Substitutions in a nanobody designed against a COMM domain-containing protein

The target is a COMM domain-containing protein from stick insects (Phasmatodea), possibly a single domain of it: MPNKSLESISNALTSEQVFLEFLNRCIDEICGRKGPAYEVFKSSANWSLEEFKEFTKSIKIFFYEAVTKHWHKDELLENLDDLESSRQQLVLECLKIRKDEINVALQRDTCAISGPVLEDFDWSLKWVMGSSKLSSLREPLLTVDFHTSQGREKPTSISSETKPKINTVSLELDKQELKTLVSALQKAQDVLTSWQS

The starting nanobody is: QVQLVESGGGLVQAGGSLRLSCAASESIRVFLYMGWFRQAPGPEREFVATITGLGSRTYYRNSVKGRFTISRDNAKNTVYLQMNNMKPEDTAVYYCAAAFSGPYDDAEYFQYWGQGTQVTVSS

Computed backbone of the complex, before any changes:
């Protein structure tokens, strides 16, 4: 579905150079740097402060969705359908070059809000030995301790937490369960690799 | 992910000319600024010249205006610095740099840097 805000921004910012600057500043803001300054763009676009805020937000949402939903070129072009070809190409090039930077920034924000992040792990191998008459099997069990952190809580005022809280999740795995875990992790890695390419 | 590779440095006589090239591994159009900084003996990199990614504007350090010309070739993803009427004070390591946003002359805002190429102007 075409992005009506992108069309409006493209029409208002008639200079391709100014349009590119606006795109890059919006991406900068996604990535935790200073975003576009209203004073820089108000005379070029004749925007009110409210319009500027809404258009800035709309651009950030576009890049957020393009990255998080893994839009391919065809999907991107459908969302950009109302833009001139030269403007479409500028948006696609910005996304291509800055996609990894956006991914890192969004993952950092998601971890800070949504849940624990794996920091490290330890493992040990233990033998379960049957000393009773019921068991003669010696089976290896792997204990894996995942050291996780809840993403840093954002201090509301003066609190400064220098280290995240670490929680440990412990699992006991036999050989088959370990193979299943490794296979699942490998699949997840393959998905992440396809995202980046 | 973006790599910048300088070439064209070397030794030149005072009053001579030299042309530096900076080849980018990706499209240079998306950088708001690309250009050149230099570092003489001393602590800081000094702005020399930048050009906008779409080529509409160029910016120069005052001491090089009229002598240096920055240009680009989008088909080759390359930025050039033509240096004419060179002076001994132009002796420095020249670095290619690229930024997504401004200011055009502040090295702190440039995210990608080449390895540098030595330029030496003999008297």

The site is helical. One stretch of the target presents Glu16, Gln17, Leu20, Glu21, Asn24, Arg25 and Asp28, and another presents Leu90, Glu93, Cys94, Lys96, Ile97 and Arg98. Residues are numbered sequentially along each chain, not by an antibody scheme. All structures and outcomes here are computed, and none has been measured. Each mutant is made from, and compared with, the best design so far.

The first mutant is Phe100Leu, in the binder's CDR3. Phe100 lies against the target's Asn24, Ile97 and Arg98, and its backbone hydrogen-bonds to Asn24. The mutant is predicted to bind far worse. It has no reliable placement on the target, which suggests that leucine cannot replace the broad aromatic ring.

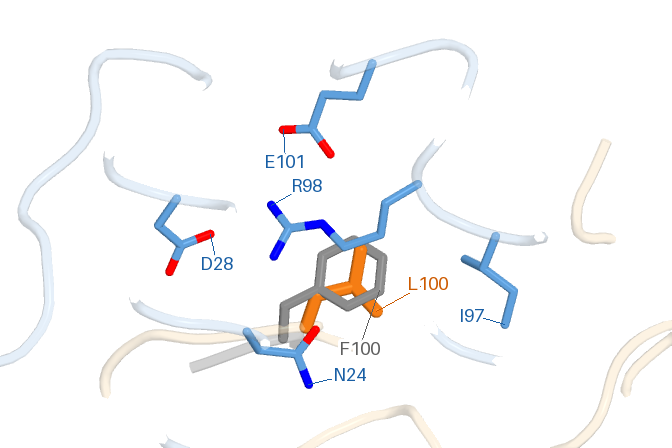
Phe100Leu near Asn24, Ile97 and Arg98, with the old side chain gray, the new one orange and target residues blue. The close-ups each come from a single predicted structure, whose polar contacts are dashed; only those that persist from model to model count as bonds in the text.

Phe31Ile and Phe100Gly change the same CDR3 residue together with a CDR1 residue that only grazes the target's Leu20. Computed binding goes down sharply. Again no dependable binding geometry emerges. Losing the ring at 100 could suffice, but the two effects cannot be separated.

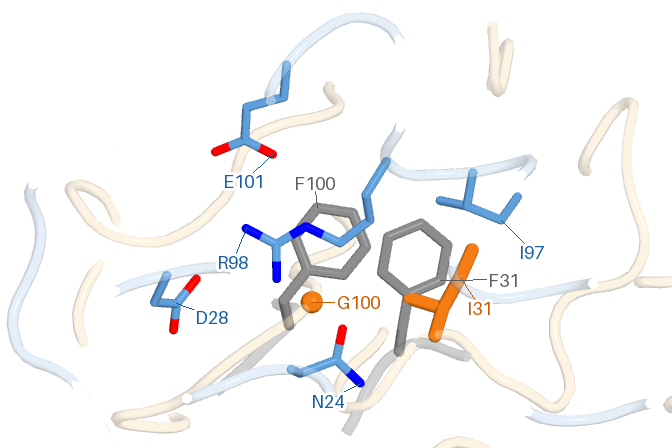
Phe100Gly and Phe31Ile, with the target's Asn24, Ile97 and Arg98.

Leu54Phe alters a CDR2 residue that contacts the target's Glu16, Gln17 and Leu20 and makes a backbone hydrogen bond to Gln17. The modelled interaction gets weaker. Phenylalanine keeps the Glu16 and Gln17 contacts but loses Leu20 and the hydrogen bond. The binder gains contacts around Glu93, Lys96 and Ile97, while CDR3 loses backbone bonds to Asn24 and Arg25, so the bulkier ring may tilt the whole nanobody.

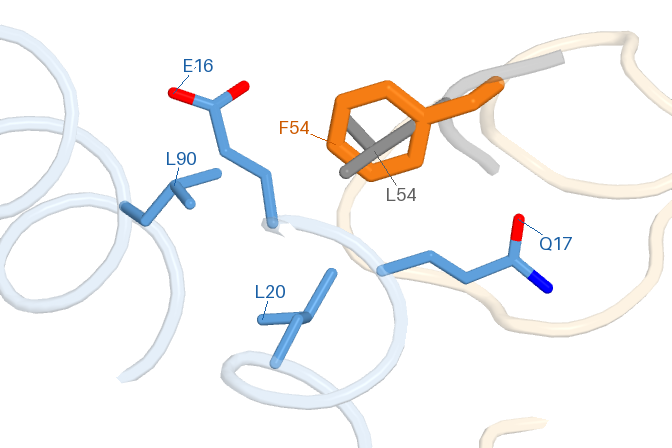
Leu54Phe beside the target's Glu16, Gln17 and Leu20.

Ser101Asn replaces a CDR3 serine that touches the target's Arg25 and hydrogen-bonds to Asp28. Predicted binding is essentially unchanged, and the serine stays. Asparagine keeps both interactions and adds contact with Asn24, including a bond to its backbone, apparently without net benefit.

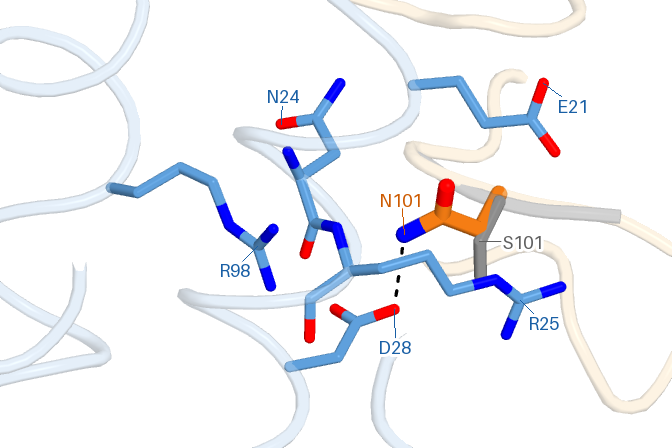
Ser101Asn with the target's Asn24, Arg25 and Asp28.

Phe31Tyr and Leu32Tyr come together in CDR1, where Phe31 skims the target's Leu20 and Leu32 rests on Gln17 and Glu21. This mutant is a poorer predicted binder. Tyr31 reaches Ile97 and Tyr32 adds a hydrogen bond to Glu21, but the binder's Gly102 loses its backbone bond to Arg25. The larger side chains may displace CDR3, though neither can be blamed individually.

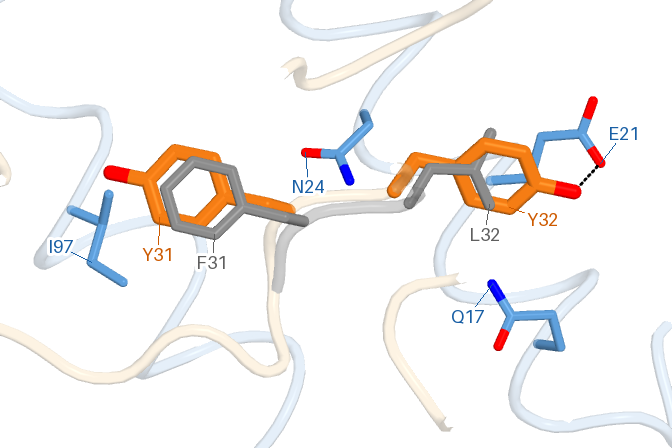
Phe31Tyr and Leu32Tyr among the target's Gln17, Glu21, Asn24 and Ile97.

Thr52Pro changes a CDR2 residue lying against the target's Gln17. Computed binding goes up, and this becomes the best design so far. Proline only brushes Gln17, so direct contact does not explain the gain. Its ring restricts the backbone and may hold the loop in a useful shape.

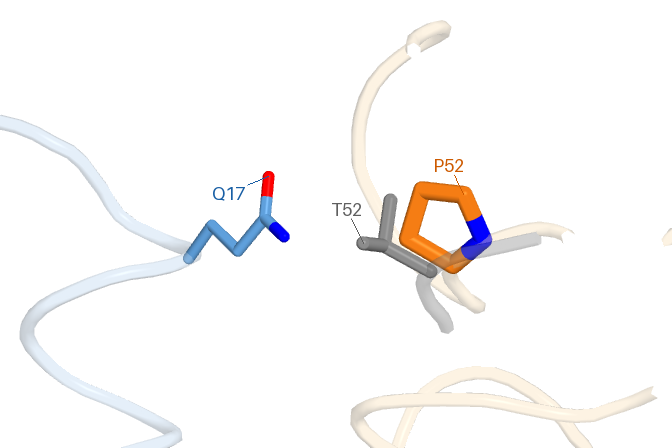
Thr52Pro next to the target's Gln17.

Arg57Lys is next combined with Ser101Asn. The binder's Arg57, in CDR2, has no lasting target contact, while Ser101 now hydrogen-bonds to both Arg25 and Asp28. The pair is predicted to bind better, and both substitutions are kept. Lys57 also stays clear of the target, and Asn101 touches Asn24 and Arg25 and bonds to Asp28. Ser101Asn alone was neutral before Pro52 was present, so the gain could come from Lys57, the new background or the combination.

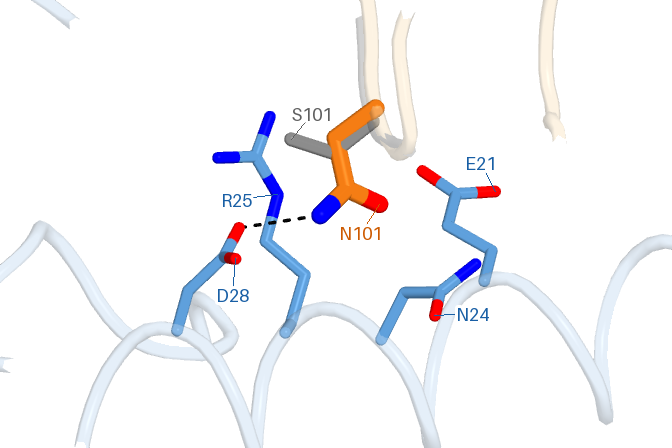
Ser101Asn facing the target's Glu21, Asn24, Arg25 and Asp28.

Gly53Ser adds a side chain at a CDR2 position with no persistent target contact. The modelled interaction gets stronger, and Ser53 is carried forward with Pro52, Lys57 and Asn101. The serine itself only lightly meets Gln17 and Leu20. However, the binder's Leu32 gains contact with Leu20, and both Leu32 and Leu54 gain backbone hydrogen bonds to Gln17 relative to the parent. Replacing flexible glycine probably helps seat these neighbours.

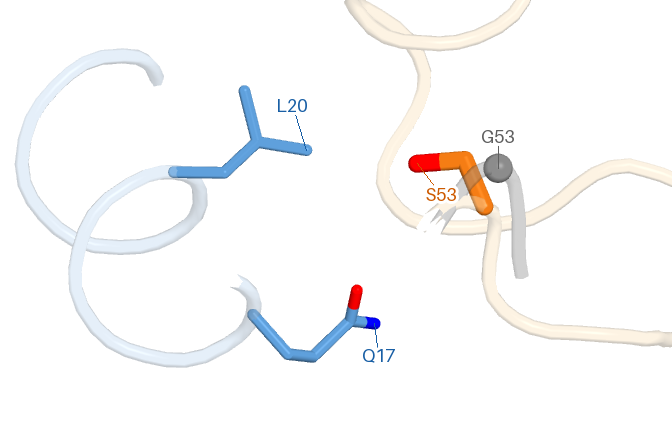
Gly53Ser near the target's Gln17 and Leu20.

Val30Gly and Leu54Met affect both sides of the site. Val30, in CDR1, sits against the target's Glu93, Cys94 and Ile97, with its backbone bonded to Asn24. Leu54 now reaches Leu90 as well as Glu16, Gln17 and Leu20. The result is a much poorer predicted binder. Gly30 retains only the backbone bond, and Met54 loses Leu20. Reduced hydrophobic packing is the likely cause, with each substitution's share unknown.

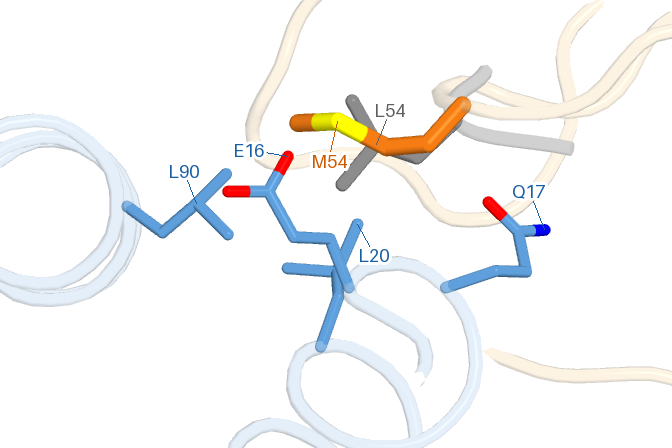
Leu54Met with the target's Glu16, Gln17, Leu20 and Leu90.

Phe100Ile revisits the ring that contacts the target's Asn24, Ile97 and Arg98. Computed binding drops steeply. Isoleucine keeps its hold on Asn24 and Arg98 but misses Ile97, and the binder's Leu32 leaves Leu20. Like leucine, it seems too small to span the surface that phenylalanine covers.

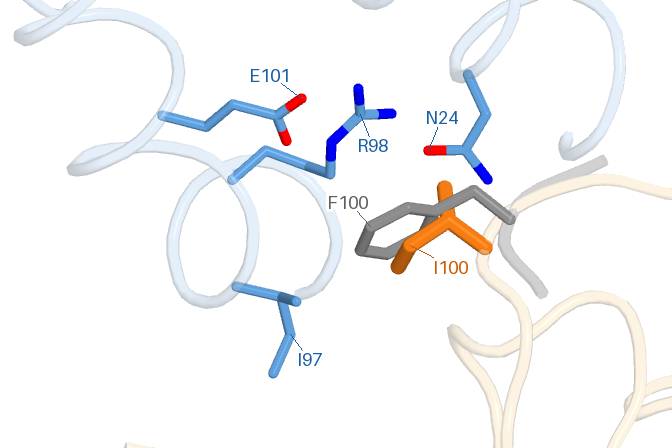
Phe100Ile with the target's Asn24, Ile97 and Arg98.

Ala99Ile enlarges a CDR3 residue that makes no regular contact with the target. The mutant is predicted to bind worse. Ile99 makes none either, and Leu32 loses its contact with the target's Leu20. The added bulk may disturb packing between the binder's own loops.

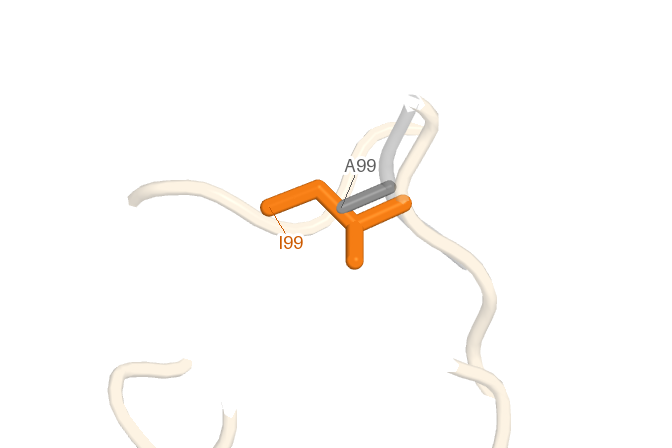
Ala99Ile, with no target residue close enough to be drawn.

Val30Ile and Asn101Arg change the valine against the target's Glu93, Cys94 and Ile97 and the asparagine beside Asn24, Arg25 and Asp28. The modelled interaction gets much weaker. Ile30 keeps the valine's contacts. Arg101 forms a salt bridge with Asp28 but comes close to the target's Arg25, Arg33 and Arg98, and the backbone bonds from Leu32 and Leu54 to Gln17 disappear. Charge repulsion is a plausible cause, although crowding by Ile30 is not excluded.

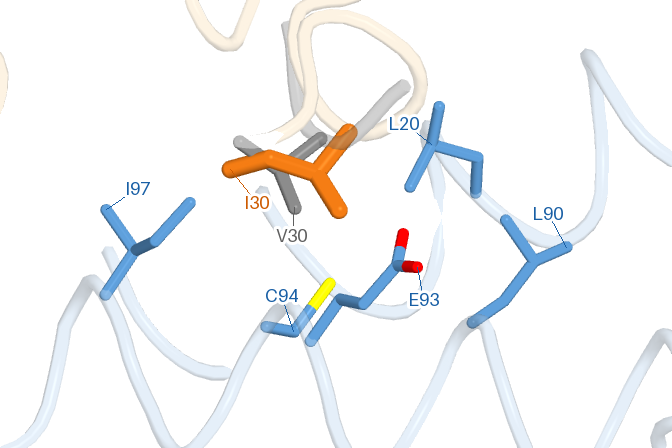
Val30Ile with the target's Leu20, Glu93, Cys94 and Ile97.

Gln111Asn shortens a CDR3 side chain with no stable target contact. Computed binding stays about level, and Gln111 is retained. Asparagine likewise remains off the interface, as might be expected for so conservative a change.

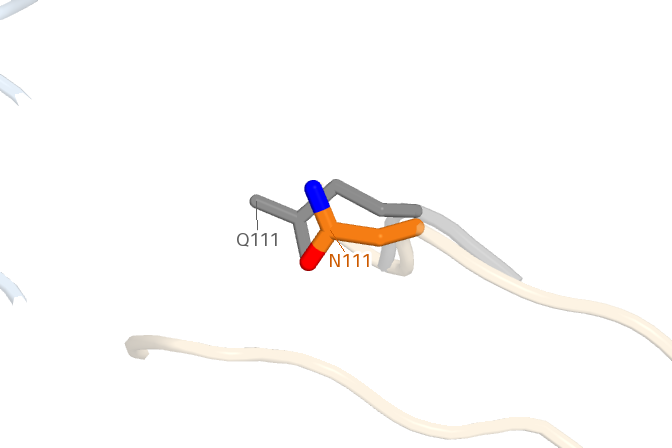
Gln111Asn, with no target residue within drawing range.

Asn101Leu replaces the amide that touches the target's Asn24 and Arg25 and hydrogen-bonds to Asp28. The mutant is predicted to bind about as well, and Asn101 stays. Leucine lies along Glu21, Asn24, Arg25 and Asp28, so broader packing may offset the lost bond. Leu32 also loses Leu20 here, which suggests that this contact alone does not decide an outcome.

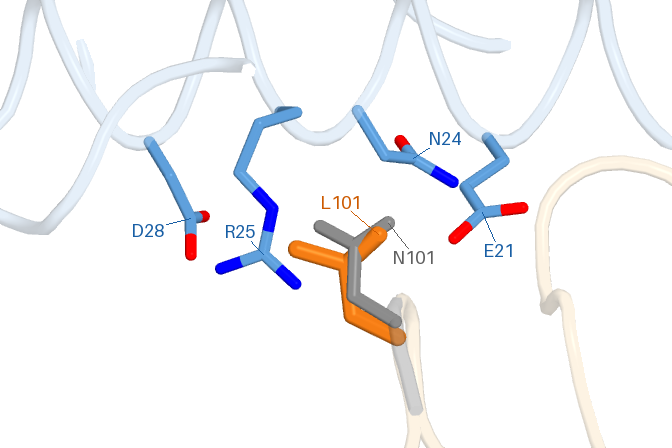
Asn101Leu against the target's Glu21, Asn24, Arg25 and Asp28.

Arg29Tyr is paired with Phe100Met. Arg29, in CDR1, touches the target's Leu90 and forms a salt bridge with Glu93, while Phe100 covers Asn24, Ile97 and Arg98. Computed binding goes down by a large margin. The model cannot position this nanobody with confidence. The result fits the earlier replacements of Phe100, so it says little about Arg29 itself.

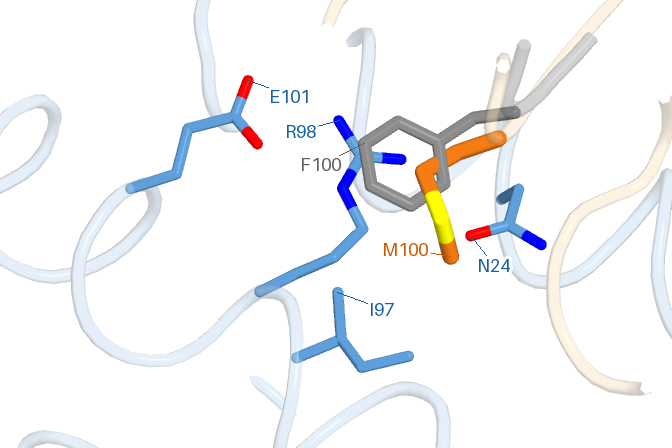
Phe100Met near the target's Asn24, Ile97 and Arg98.

Phe31Leu changes, this time alone, the CDR1 ring that has only marginal contact with the target's Leu20. The mutant is predicted to bind much worse. Leu31 makes no consistent target contact. The binder's Arg29 and Val30 gain some packing, but Glu26 loses Ile97, and Leu32 loses Leu20 and its backbone bond to Gln17. Phe31 probably supports the shape of CDR1 from within.

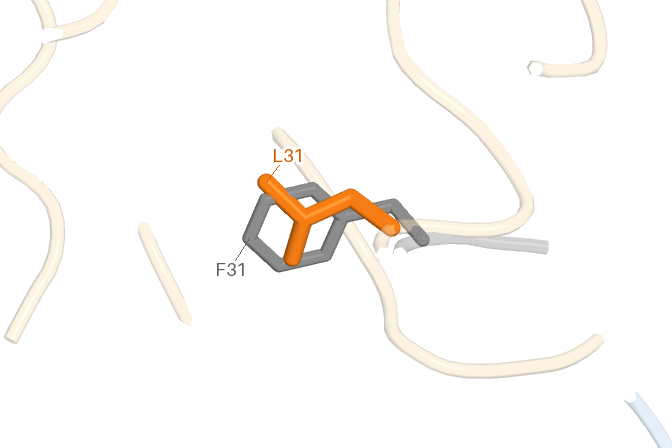
Phe31Leu, with no target residue near enough to be shown.

Leu32Arg puts a charge in place of a leucine that contacts the target's Gln17, Leu20 and Glu21 and bonds to Gln17 through its backbone. The modelled interaction becomes far weaker. Arginine forms a salt bridge with Glu21 but gives up the other interactions, and Leu54 loses Leu20, Leu90 and its own bond to Gln17. A new bond between the binder's Gln111 and the target's Glu101 suggests that the nanobody has shifted. An exposed ion pair seems a poor exchange for close packing.

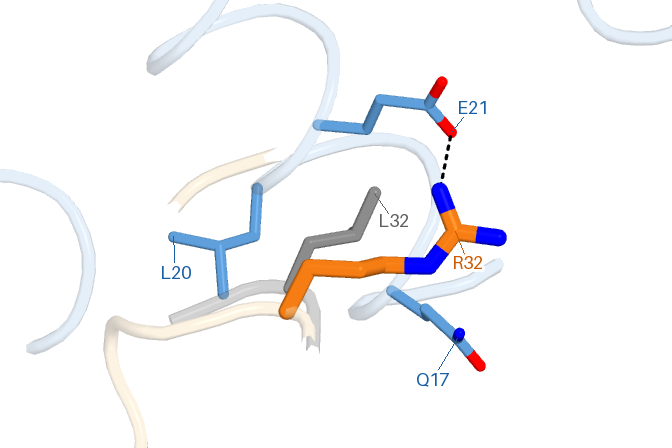
Leu32Arg with the target's Gln17, Leu20 and Glu21.

The best design overall carries Thr52Pro, Gly53Ser, Arg57Lys and Ser101Asn. It is predicted to bind far better than the starting nanobody, with a confidently modelled interface. Its sequence is: QVQLVESGGGLVQAGGSLRLSCAASESIRVFLYMGWFRQAPGPEREFVATIPSLGSKTYYRNSVKGRFTISRDNAKNTVYLQMNNMKPEDTAVYYCAAAFNGPYDDAEYFQYWGQGTQVTVSS

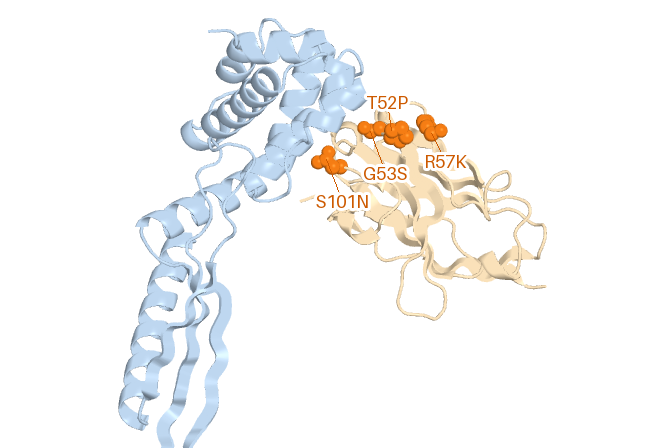
The whole final complex, with the target pale blue, the binder pale orange and the side chains that differ from the start as orange spheres.

The predictions favor a binder that covers the target's Leu20, Leu90, Cys94 and Ile97 with well-fitted hydrophobic side chains, while its backbone hydrogen-bonds to Gln17, Asn24 and Arg25. On the binder, this means phenylalanine at 100, leucine at 32 and 54, and probably valine at 30, which was changed only in pairs. Glu26 and Arg29 supply salt bridges to the target's Lys96 and Glu93, though their value is not isolated. Behind the contact surface, the predictions favor Phe31, a small residue at 99, and Pro52 and Ser53, all of which probably shape the loops. Position 101 tolerates serine, asparagine or leucine, but a positive charge there, among the target's arginines, is suspect. The changes to avoid are smaller aliphatic replacements for Phe31 or Phe100, extra bulk at 54 or 99, and a salt bridge at 32 gained at the cost of packing.